# A helical minibinder on a STAS/SEC14 domain

The surface this binder covers is a largely hydrophobic stretch formed by two helices and their neighboring loops, with charged residues along its rim. It belongs to a STAS/SEC14 domain-containing protein from Gammaproteobacteria. All structures and binding effects here are inferred by computation, not observed.

Target sequence: MIESIPFPAGNVVGLRVDGRIGTEAYDAVRKTIDAKLATHDKLRIYVEVPAFDGMSAEAFFKDLKFGLKNWDRFEREAVVSDQSWVQNVLSVAAKLMPGVEVRSFAMAETEAAKEWICH

Starting binder, a three-helix chain of 71 residues: QEEEAAREILRMIREAAEQAAEELENGNDIESAFYEFYLLFLYARENGKLNKKIIEKAIEIFDEVEEKLSQ

Here is the predicted structure of the unmutated complex.
Amino acid sequence: MIESIPFPAGNVVGLRVDGRIGTEAYDAVRKTIDAKLATHDKLRIYVEVPAFDGMSAEAFFKDLKFGLKNWDRFEREAVVSDQSWVQNVLSVAAKLMPGVEVRSFAMAETEAAKEWICH
Amino acid sequence: QEEEAAREILRMIREAAEQAAEELENGNDIESAFYEFYLLFLYARENGKLNKKIIEKAIEIFDEVEEKLSQ
């Protein structure tokens, strides 16, 4: 399930991922991101992940292709999760995308993450 | 030599994509799929093999793998 988290800044996309990401949920998020990319050169992503139980293969490859096509359209990403494997993936992702500032935060640090993504 | 290196990285990308598709269809190891792909792309970038042409071919590979999943 993916839910939107509102931010006052137009270049910030806020998401909460709890459980499994199906193709329809992914497609809905992409429409929002695509709309914002039409009016902003670079976006910032804030995502809370209390639980991630996987995603459909279709959603996975759609996201991977989107990232490869648009990696230079993002400047900051904050990921809030207590799951250790998330930190491992993000450490590699940060090295892959040196133009994007990527930080992980614990679930107890949600306020700090929201402050950081807006600065 | 560069063409040989490009074929090698694309072969690795195809193998990783097929493995990830199988893992995701079995409802299993999403973290491994993300981690291995990011490591593979980082390896390609550090060796000067991650360019626009390779990315376009990788996308074609992902399209082919996705098509097989619908079968």

Mutations are always in the binder. Each design is made from the current lead and compared with it, beginning with the starting sequence.

## Helix 3 and its neighbors

What happens with I to R at position 59 plus L to V at position 69? The pair is expected to hurt. Binder I59 rests against target K65, L68 and K69, which arginine only grazes, while V69 still reaches target A57. A positive charge beside lysines may be unwelcome, but the mutations are not separated here.

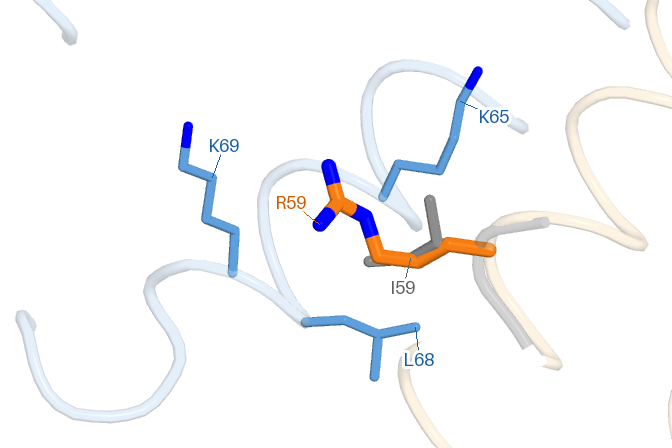
I to R at position 59 near target K65, L68 and K69, with the old side chain gray, the new one orange and target residues blue. Only one of the repeated predictions is pictured each time, with dashes for its possible hydrogen bonds; the discussion ignores those that don't recur across predictions.

How about I to L at position 55 with F to R at position 62? This is expected to hurt badly, and the binder can no longer be placed reliably. Binder I55 had covered target L68, and F62 had covered target F61, L64 and K65. Charge in that greasy patch is a plausible cause, though either mutation could contribute.

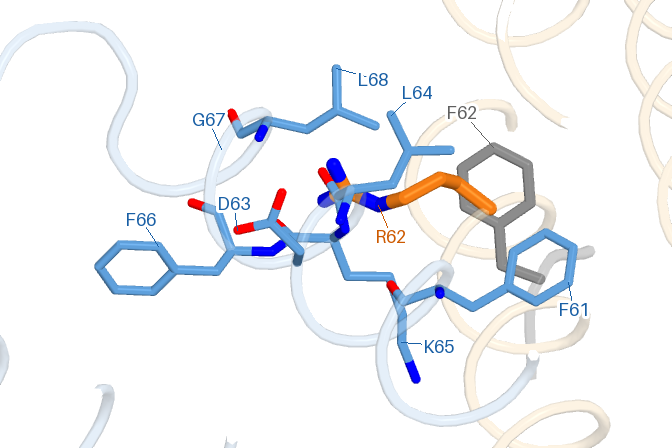
F to R at position 62, overlaid on the earlier pose, near target F61, L64, K65 and L68.

What does E to Y at both positions 25 and 66 do? It is expected to hurt greatly, leaving the binding mode uncertain. Binder E25 only brushed target A57, but E66 lay against target F61 and formed a salt bridge with K65. Tyrosine cannot replace that charge pairing, which may be part of the cost.

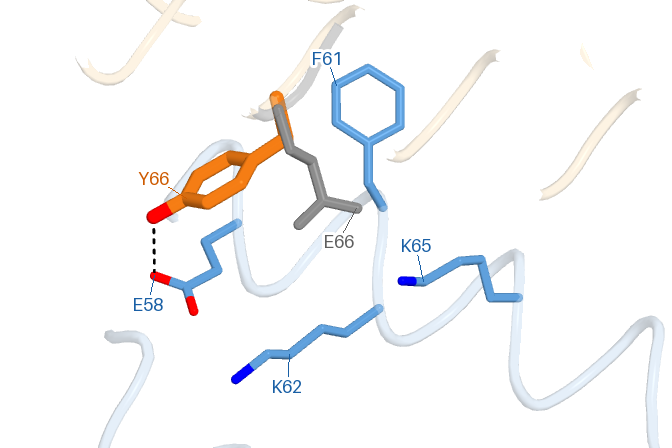
E to Y at position 66 near target E58, F61, K62 and K65.

And E to R at position 25 with A to V at position 33? These are expected to make little difference. Binder R25 finds no lasting partner, and V33 meets target F60 as alanine did. Neither is kept.

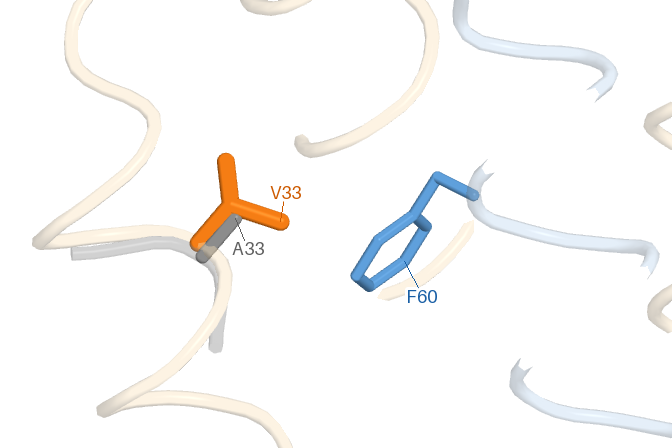
A to V at position 33 beside target F60.

## The middle of helix 2

What follows from Y to L at position 35? It is expected to help, and this design becomes the current lead. Tyrosine spanned target N88, V89 and V92, whereas leucine settles on V89, and binder E25 gains a hydrogen bond to the backbone of target A57. A compact aliphatic group may suit the valine surface better than a large ring.

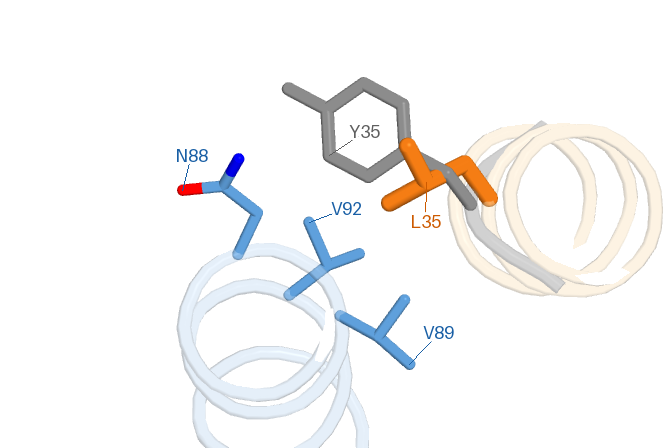
Y to L at position 35 near target N88, V89 and V92.

What about F to R at position 37? The mutation is expected to hurt severely. Phenylalanine lay against target F60, F61 and L64. Arginine keeps F60 and forms a salt bridge with target D63, but that apparently cannot repay the lost hydrophobic contact.

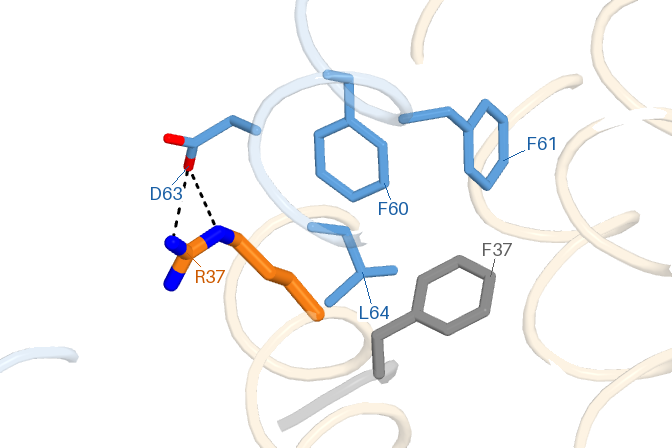
F to R at position 37 near target F60, F61, D63 and L64.

## The target-facing side of helix 3

How does I to Y at position 59 fare? It is expected to hurt considerably. Tyrosine retains contact with target K65 and K69 and adds a hydrogen bond to the K65 backbone. However, binder I30 leaves target F60 and binder L69 leaves target A57, suggesting that the larger side chain disturbs the fit elsewhere.

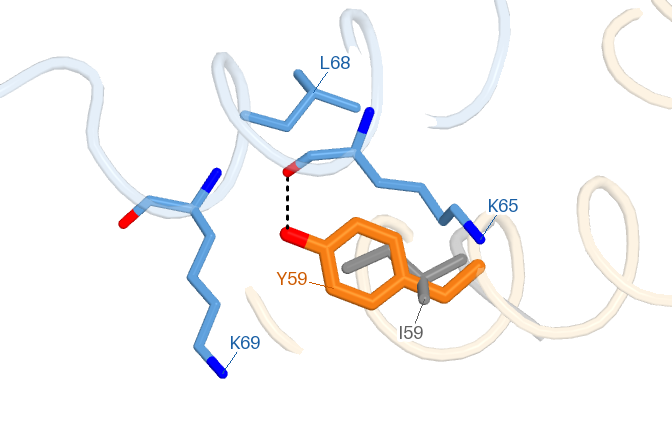
I to Y at position 59 near target K65, L68 and K69.

What comes of D to N at position 63 with E to A at position 66? Together they are expected to hurt a great deal, and no dependable complex emerges. Both binder acids formed salt bridges with target K65. Neutralizing them relieves the like-charge approach of binder E66 to target E58, but probably removes an important anchor.

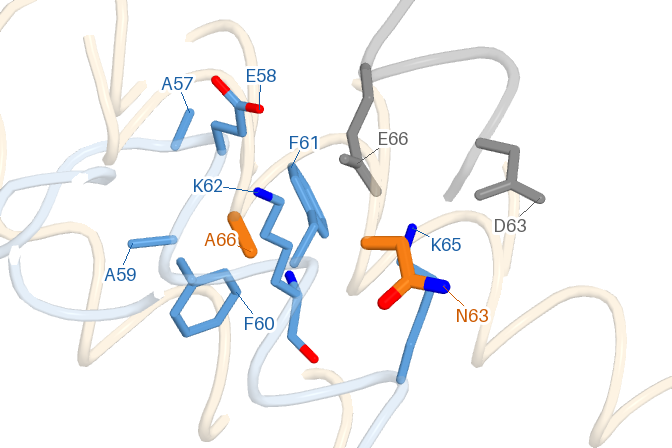
D to N at position 63 and E to A at position 66, overlaid on the earlier pose, near target E58, F61, K62 and K65.

What is the effect of F to Y at position 62? This one is expected to hurt. The ring keeps target F61, L64 and K65 and also reaches L68, while binder E25 loses its hydrogen bond and I30 slips off target F60. The added hydroxyl may sit poorly in nonpolar surroundings.

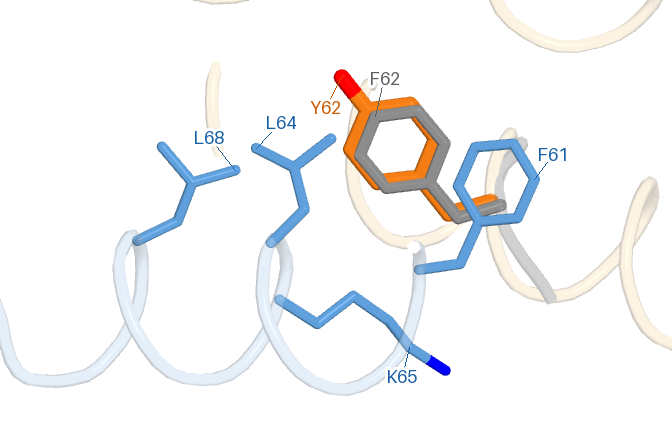
F to Y at position 62 near target F61, L64, K65 and L68.

## Around the ends of helix 2

What does I to E at position 30 bring? The change is expected to hurt. Isoleucine nestled among target F52, G54, M55, F60 and W85, and glutamate retains only G54 and W85. A carboxylate is probably a poor match for this aromatic cluster.

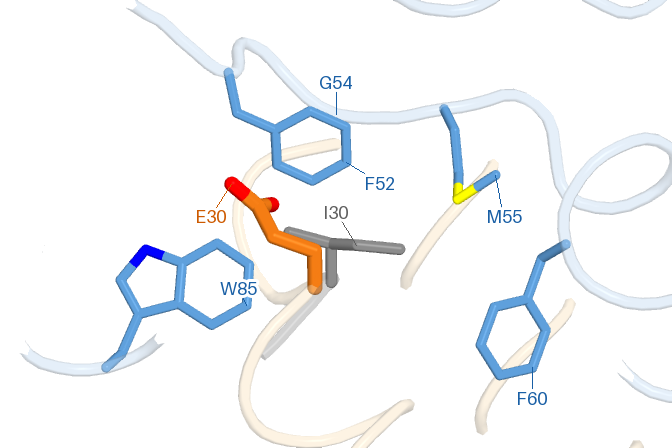
I to E at position 30 near target F52, G54, M55, F60 and W85.

And L to S at position 50, in the loop after helix 2? It is expected to hurt. Leucine leaned on target W71, while serine makes no persistent contact, and binder I30 and A33 both leave target F60. This loop residue may help hold the binder in place.

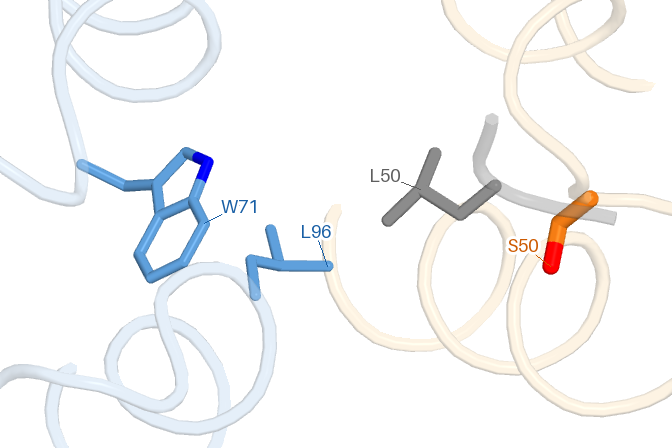
L to S at position 50 near target W71 and L96.

What results from E to R at position 31? Reversing the charge is expected to hurt. Both side chains lie against target W85, so the local contact offers no explanation. Farther away, binder A33 loses target F60 and F37 loses target F61, hinting at a shifted fit.

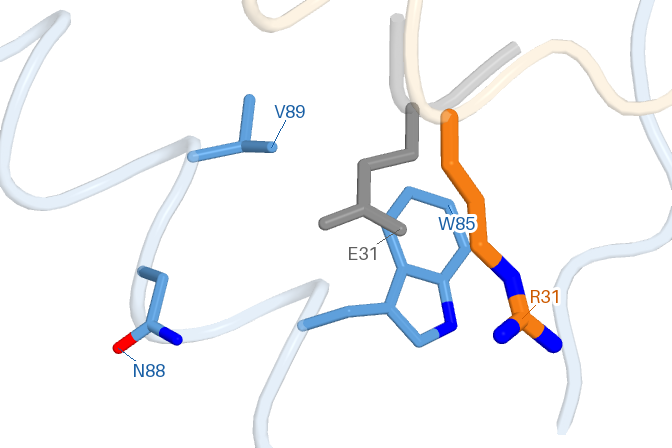
E to R at position 31 near target W85, N88 and V89.

## Across the faces of helices 2 and 3

How does V to E at position 65 turn out? It is expected to help substantially, making this design the current lead. Glutamate touches target F61 just as valine did. On binder helix 1, A20 and A21 gain target F60, while L24 and E25 lose their packing with A57. The acid may complement nearby target lysines, but it forms no new salt bridge, and the contacts do not explain so large a gain.

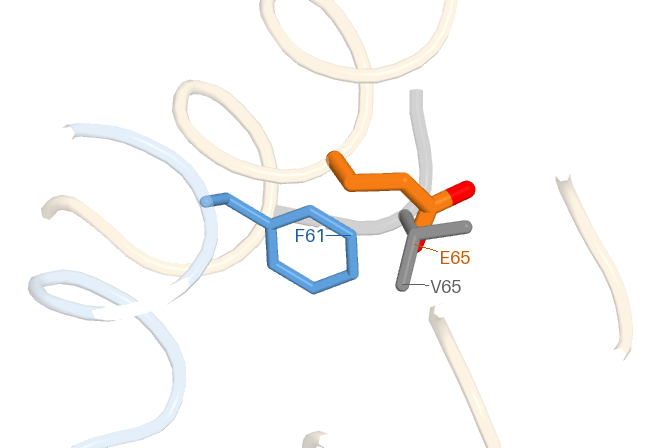
V to E at position 65 beside target F61.

What about F to L at position 62? It is expected to hurt sharply. Leucine keeps target F61, L64 and K65 but falls short of L68. Taken with the tyrosine and arginine designs, this suggests that the site prefers a large, wholly nonpolar ring.

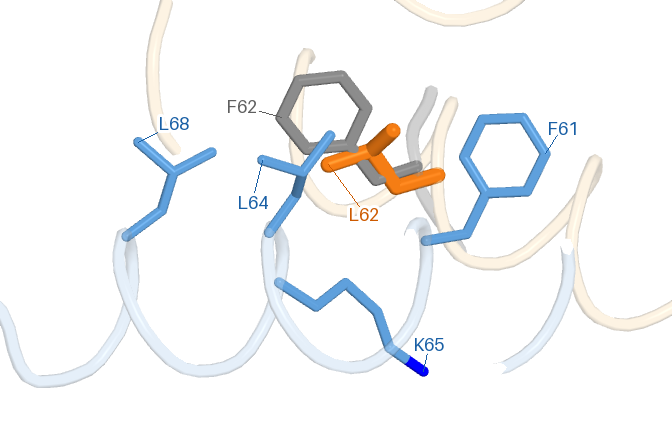
F to L at position 62 near target F61, L64, K65 and L68.

What happens with L to A at position 35? Alanine is expected to hurt. In the current lead, leucine covers target V89 and V92, whereas alanine scarcely reaches V89. Since leucine also outdoes tyrosine, a medium-sized hydrophobic side chain seems to fit best.

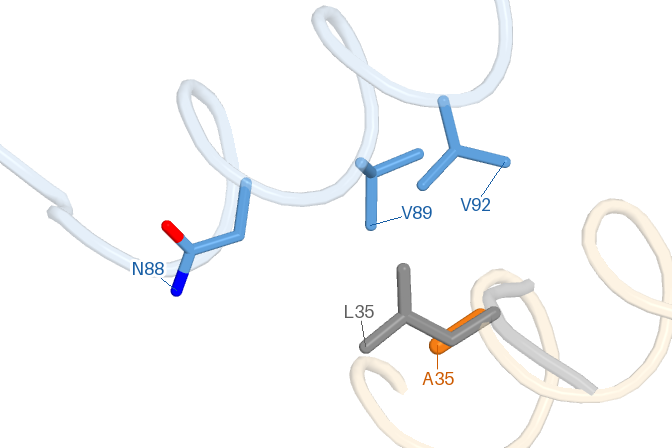
L to A at position 35 near target N88, V89 and V92.

And F to L at position 41 with L to V at position 69? The combination is expected to help, and both mutations pass into the current lead. Binder L41 still meets target L96, V69 still meets target A57, E58 and F61, and binder S70 gains target E58. Smaller side chains may seat more comfortably, but neither can take the credit alone, and V69 also appeared in the unfavorable pairing with R59.

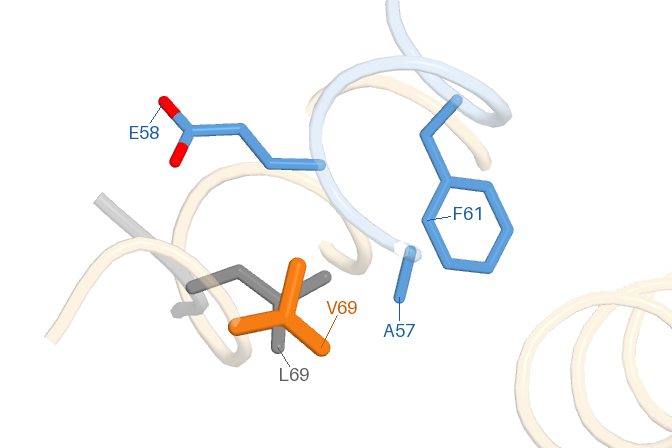
L to V at position 69 near target A57, E58 and F61.

What does F to S at position 34 do? It is expected to hurt heavily. The ring bridged target F52, W85 and V89, while serine touches only V89, and binder L35 loses target V92. The small polar side chain probably leaves a hydrophobic hollow unfilled.

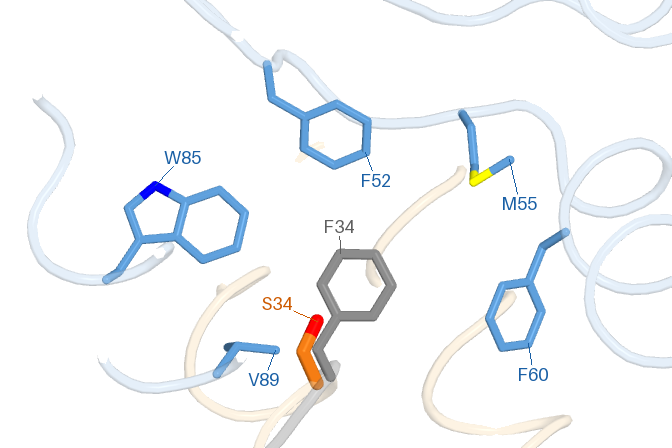
F to S at position 34 near target F52, M55, F60, W85 and V89.

## What this surface asks of a binder

The best design carries Y to L at position 35, F to L at position 41, V to E at position 65 and L to V at position 69. It is predicted to bind far better than the start, with a confidently modelled interface.

Its sequence: QEEEAAREILRMIREAAEQAAEELENGNDIESAFLEFYLLLLYARENGKLNKKIIEKAIEIFDEEEEKVSQ

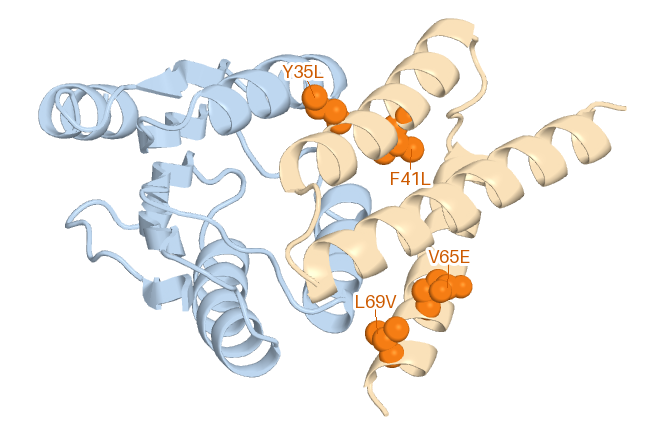
The whole final complex, with the target pale blue, the binder pale orange and side chains that differ from the start as orange spheres.

The predictions favor a hydrophobic center built on binder F34 against target F52, W85 and V89, binder F37 against target L64, and binder F62 against target F61, L64 and L68. Around it, they favor aliphatic side chains at binder I30, L35, L50 and I59, with L41 and V69 supported only as a pair.

At the rim, they favor acids: binder D63 and E66, tested together, pair with target K65, and glutamate is preferred at positions 31 and 65 for less evident reasons. They disfavor charge at binder positions 30 and 37, smaller side chains at 34 and 62 or alanine at 35, and tyrosine at 35, 59 or 62. A new hydrogen bond or salt bridge is not expected to compensate for disturbed hydrophobic packing on this surface.